Substitutions in a minibinder against an Acidobacteriota protein

The target is a putative restriction endonuclease domain-containing protein from an Acidobacteriota bacterium, and the sequence used may be a single domain of it. The site lies mainly on loops and strands near its N-terminus.

Target sequence: MTGVQAAIPRVSFADLERWPEDGRRYELYDGEVYVVPSPIPLHQIVSARLYLALEEHTRAYGGVVLYAPLDIVLTDFDVVQPDLIVFTRDRQHLIDPRKVIRHAPDLAIEILSPSTSANDRGRKMQLLARHRVKEYWLVDPDGVTIEVYRLSGERFVLEGTARGGEPVRSTLLPELHLRPCDLSDSSH

Starting minibinder, 90 residues: DAEEEREEFLEALEELVEKYFDDPEAREMLNELLKELRSNRGLSLEEIYREFLREAPQAFSTLSDEDLQRFFEDLRKIRKAFAEFFAENQ

Helix 3 of the binder lies against target P9 and W19, and the following loop meets target R24. Helix 4 runs across the target strand E32–V35 toward A7–P9. All structures and outcomes here come from computed models of the complex, and none is measured. Each variant is compared with the parent, the best design up to that point, and substitutions are always in the binder.

1. F72Y adds a hydroxyl to a helix 4 ring that sits against target W19, V33 and V35. The variant ranks far worse than the parent. No reliable placement of the binder emerges, so its contacts are unknown, but this hydrophobic patch probably lacks room or a partner for a buried hydroxyl.

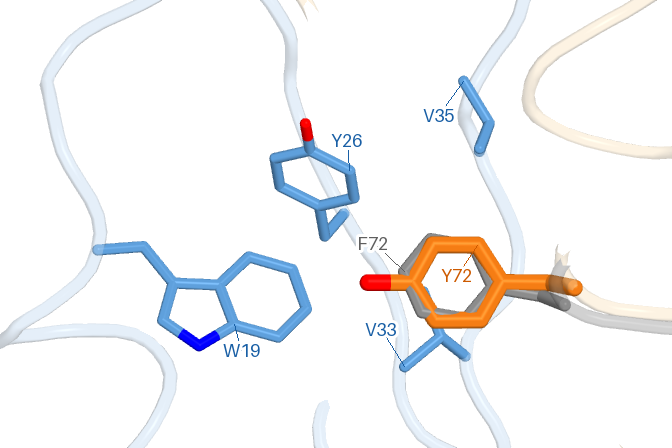
F72Y, with the old side chain in gray, the new one in orange, and target W19, Y26, V33 and V35 in blue. The close-ups each come from a single predicted structure, whose polar contacts are dashed; the text counts only contacts that most of the models share.

2. L53F enlarges a helix 3 leucine that only grazes target V11 and W19. The substitution is predicted to be neutral and is not kept. The ring merely brushes target W19, so its extra bulk seems to bury little new surface.

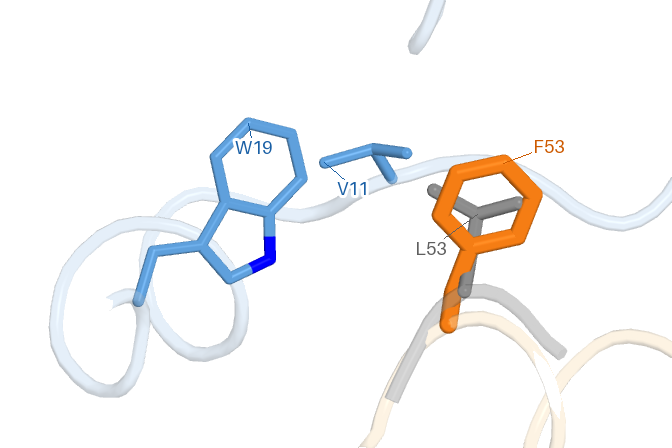
L53F beside target V11 and W19.

3. L53Q makes the same peripheral leucine polar, while A83I enlarges a helix 4 alanine resting on target I8. The pair comes out far behind in the prediction. The binder shifts: Q53 meets target V33 and hydrogen-bonds to its backbone, and I83 has no consistent partner. Binder F60 moves from target W19 to Y26, and binder Q69 reaches target P37 but loses its hydrogen bond to the V35 backbone. The rearrangement probably costs more than it gains, though either substitution could cause it.

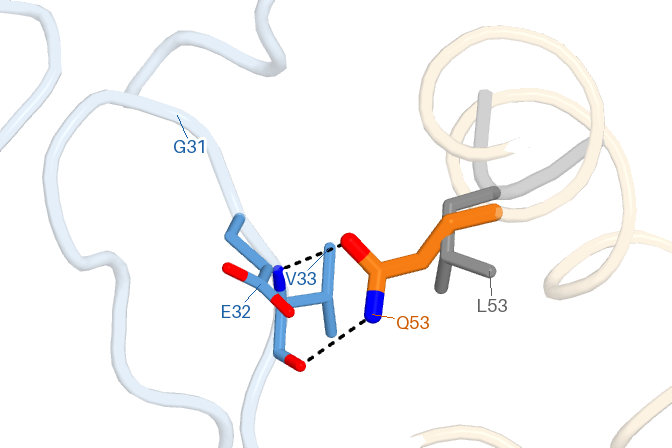
L53Q near target G31, E32 and V33, with the old binder overlaid on the new pose.

4. L53R puts a charge beside target V11 and W19, and Q58M replaces a helix 3 glutamine at the edge of target P20. This variant ranks worse. R53 lies along target P9–V11, hydrogen-bonds to that backbone and forms a salt bridge with target D15, while M58 settles against P20. These gains do not explain the result.

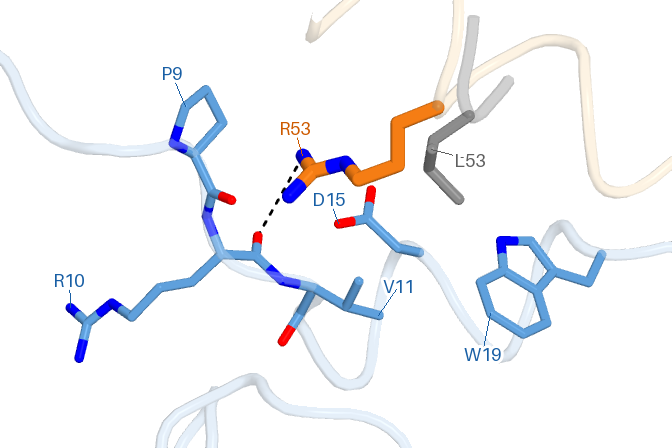
L53R with target P9, R10, V11, D15 and W19.

5. Q58D changes the glutamine bordering target P20, and F72M replaces the ring against target W19, V33 and V35. Together they are predicted to destabilize the complex. D58 stays marginal, while M72 retains only target V33. A flexible methionine probably fills the patch less well than a flat ring, although D58 may also contribute.

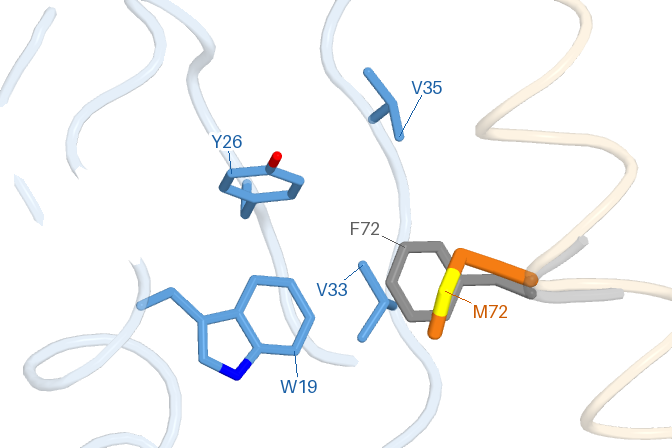
F72M with target W19, Y26, V33 and V35.

6. R76L removes a helix 4 arginine that lies against target E32 and forms a salt bridge with it. The variant ranks about level, and the parent stays. L76 still contacts E32, and binder D65 now touches target V35. The salt bridge appears dispensable here, perhaps because nonpolar contact compensates.

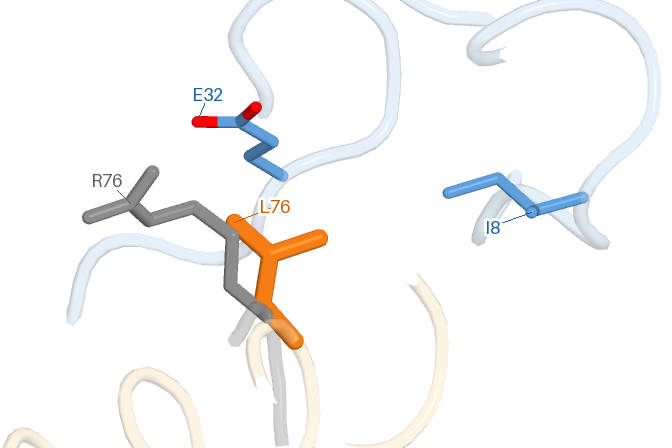
R76L beside target I8 and E32.

7. L68Y places an aromatic ring where a helix 4 leucine nestles among target R24, Y26 and V35. It is predicted to be strongly deleterious. The modelled binding arrangement is too uncertain to interpret, but a long, rigid tyrosine may not fit the space that leucine fills.

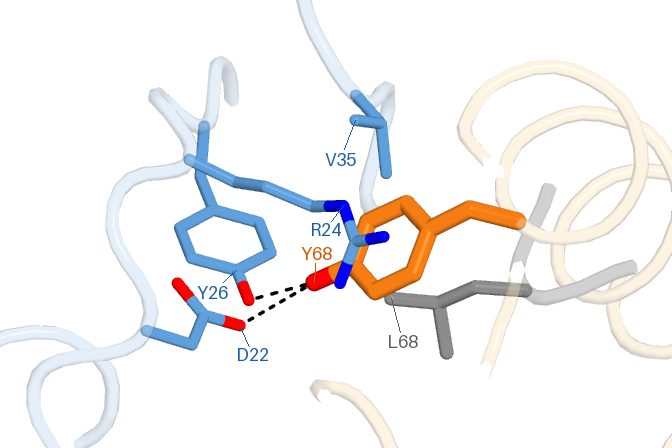
L68Y with target D22, R24, Y26 and V35.

8. Y49F removes the hydroxyl from a helix 3 ring lying on target P9. The variant comes out ahead in the prediction and becomes the parent. F49 keeps the proline contact, while binder R76 loses its salt bridge to target E32 and binder R79 leaves target I8. The contacts offer no clear explanation, though a less polar ring may be easier to bury.

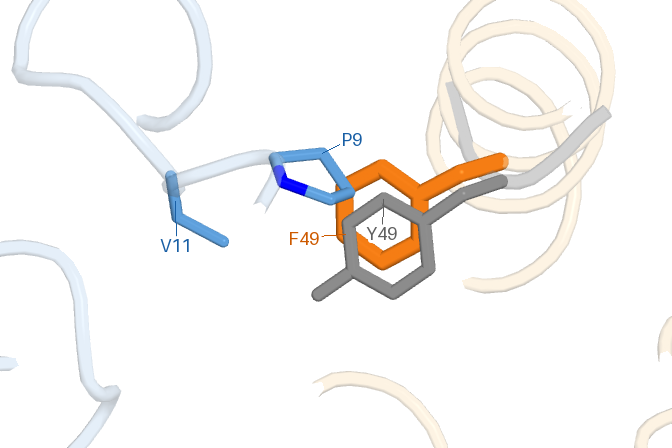
Y49F beside target P9 and V11.

9. R79T shortens a helix 4 residue that hydrogen-bonds to the target P9 backbone and pairs with the charge of target E32. Predicted to be beneficial, it is carried forward with Y49F. T79 rests against P9. Binder Q69 and R76 gain hydrogen bonds to the backbone of target V33 and D30, respectively, and binder D65 reaches target V35. A compact side chain may let the helix seat more closely.

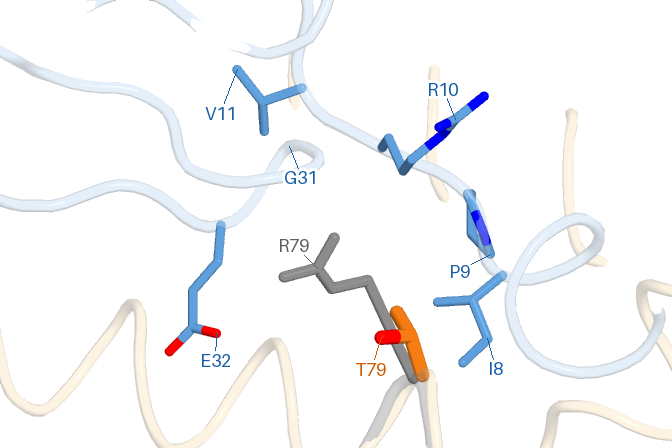
R79T with target I8–V11, G31 and E32.

10. S64I alters a loop serine that skims target R24. With it, Q69W replaces a helix 4 glutamine that contacts target Y34 and hydrogen-bonds to the V33 and V35 backbone. The combination ranks worse. I64 remains peripheral, and W69 keeps the V35 bond and lies against target V35 and P37, giving up V33 and Y34. Binder R76 also loses its polar links to target D30. The bulky indole may unsettle helix 4, but its effect is not isolated.

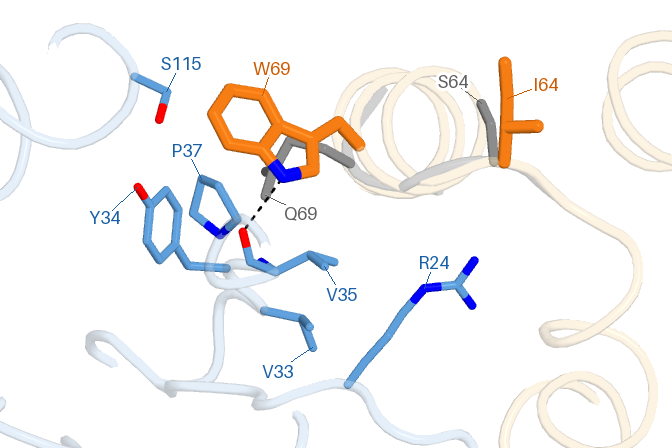
Q69W and S64I with target R24, V33–V35, P37 and S115.

11. Q58K introduces a positive charge in place of the glutamine that brushes target P20. The prediction is essentially unchanged, so the parent is retained. K58 is just as marginal, which probably explains the tolerance. Binder Q69 trades its bond to target V33 for packing against V35.

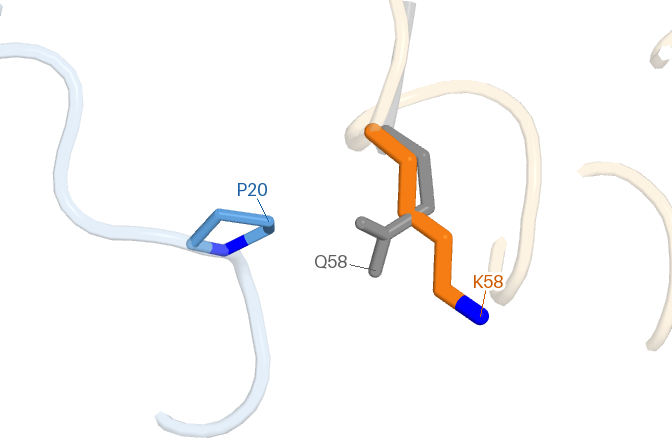
Q58K beside target P20.

12. F49V and F86Y change rings on helices 3 and 4 that both contact target P9. The pair is predicted to be deleterious. V49 still reaches P9, but Y86 makes no lasting target contact. Binder R50 loses a hydrogen bond to the target R10 backbone and a salt bridge with target D15, and binder L53 leaves target V11. Either substitution could loosen the fit around this loop.

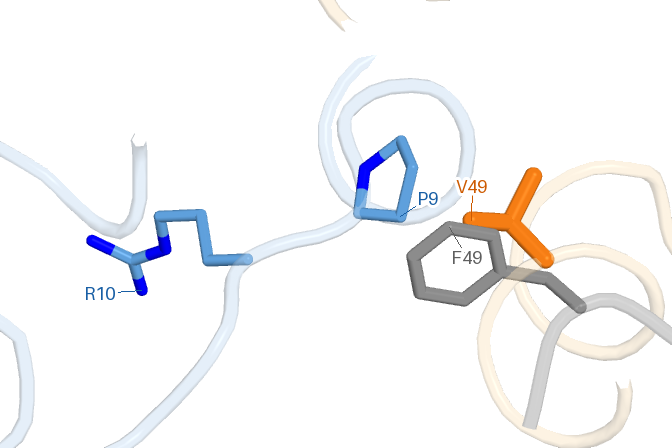
F49V beside target P9 and R10.

13. D65S replaces a helix 4 aspartate that forms a salt bridge with target R24 and touches target V35. The variant ranks alongside the parent and is set aside. S65 hydrogen-bonds to R24, suggesting that an uncharged polar partner suffices.

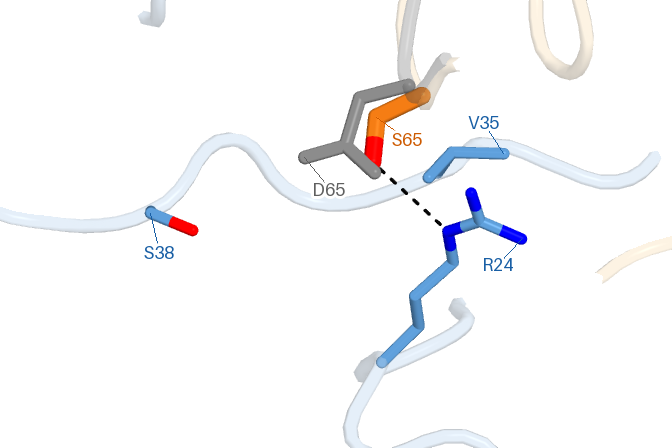
D65S with target R24, V35 and S38.

14. L63V trims a loop residue joined to target R24 by a backbone hydrogen bond, and K80L replaces a helix 4 lysine lying against target I8. The pair is predicted to stabilize the complex, and both join the parent. V63 preserves the backbone bond, and L80 contacts target Q5 as well as I8, although binder T79 leaves target P9. Leucine plausibly suits the nonpolar I8 better than lysine does, but neither substitution is tested alone.

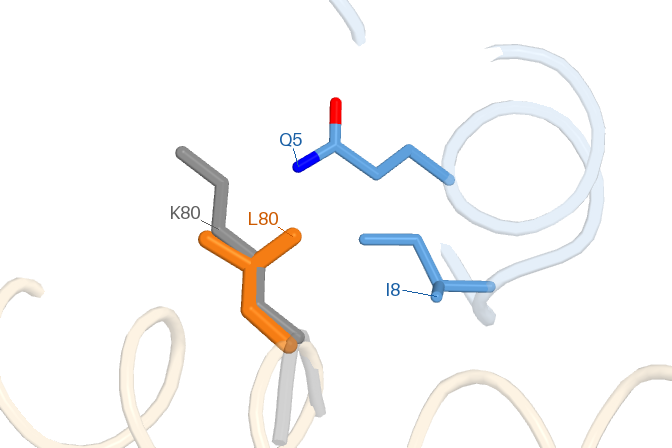
K80L beside target Q5 and I8.

15. A83R lengthens a helix 4 alanine that now only skirts target V4 and I8. The predicted effect is neutral, and alanine stays. R83 engages those residues no more closely and probably extends into solvent.

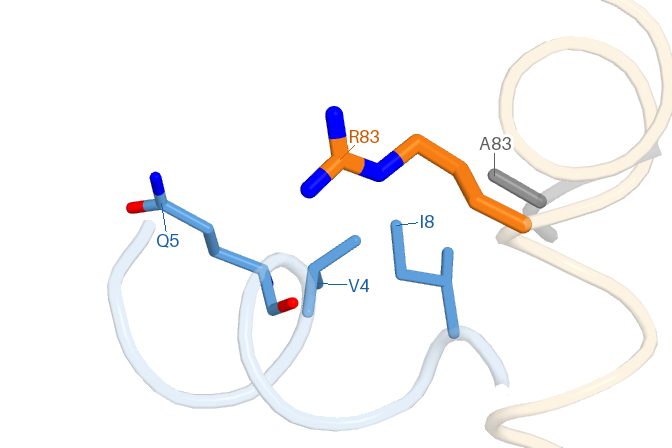
A83R with target V4, Q5 and I8.

The best design is variant 14, which carries Y49F, L63V, R79T and K80L. It ranks far better than the starting design, and its interface is predicted with confidence.

Final sequence: DAEEEREEFLEALEELVEKYFDDPEAREMLNELLKELRSNRGLSLEEIFREFLREAPQAFSTVSDEDLQRFFEDLRKITLAFAEFFAENQ

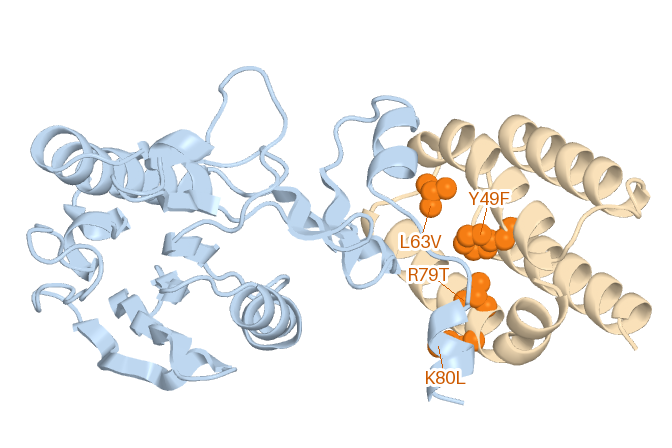
The final complex, with the target in pale blue, the binder in pale orange and side chains that differ from the start as orange spheres.

The predictions favor a closely fitted hydrophobic center, with binder F72 against target W19, V33 and V35, and binder L68 against target R24, Y26 and V35. Tyrosine is strongly disfavored at either position. Binder P57 and F60 also cover target W19, though neither is varied. Along the target's N-terminal segment, the favored binder has phenylalanines at 49 and 86 against target P9, a compact threonine at 79, and leucine at 80 against target I8, the last supported only together with V63.

Polar contacts flank this center: binder Q69 bonds to the target V35 backbone, binder R50 engages target R10 and D15, and binder positions 60, 63 and 65 hold target R24. Charge appears optional at binder 65 and 76, and adding a positive charge at 58 or 83 brings no predicted gain. Polar residues at 53, tryptophan at 69, methionine at 72 and the F49V and F86Y pair look best avoided, although that evidence comes only from double substitutions. Overall, the predictions favor well-fitted nonpolar side chains over added bulk or extra salt bridges.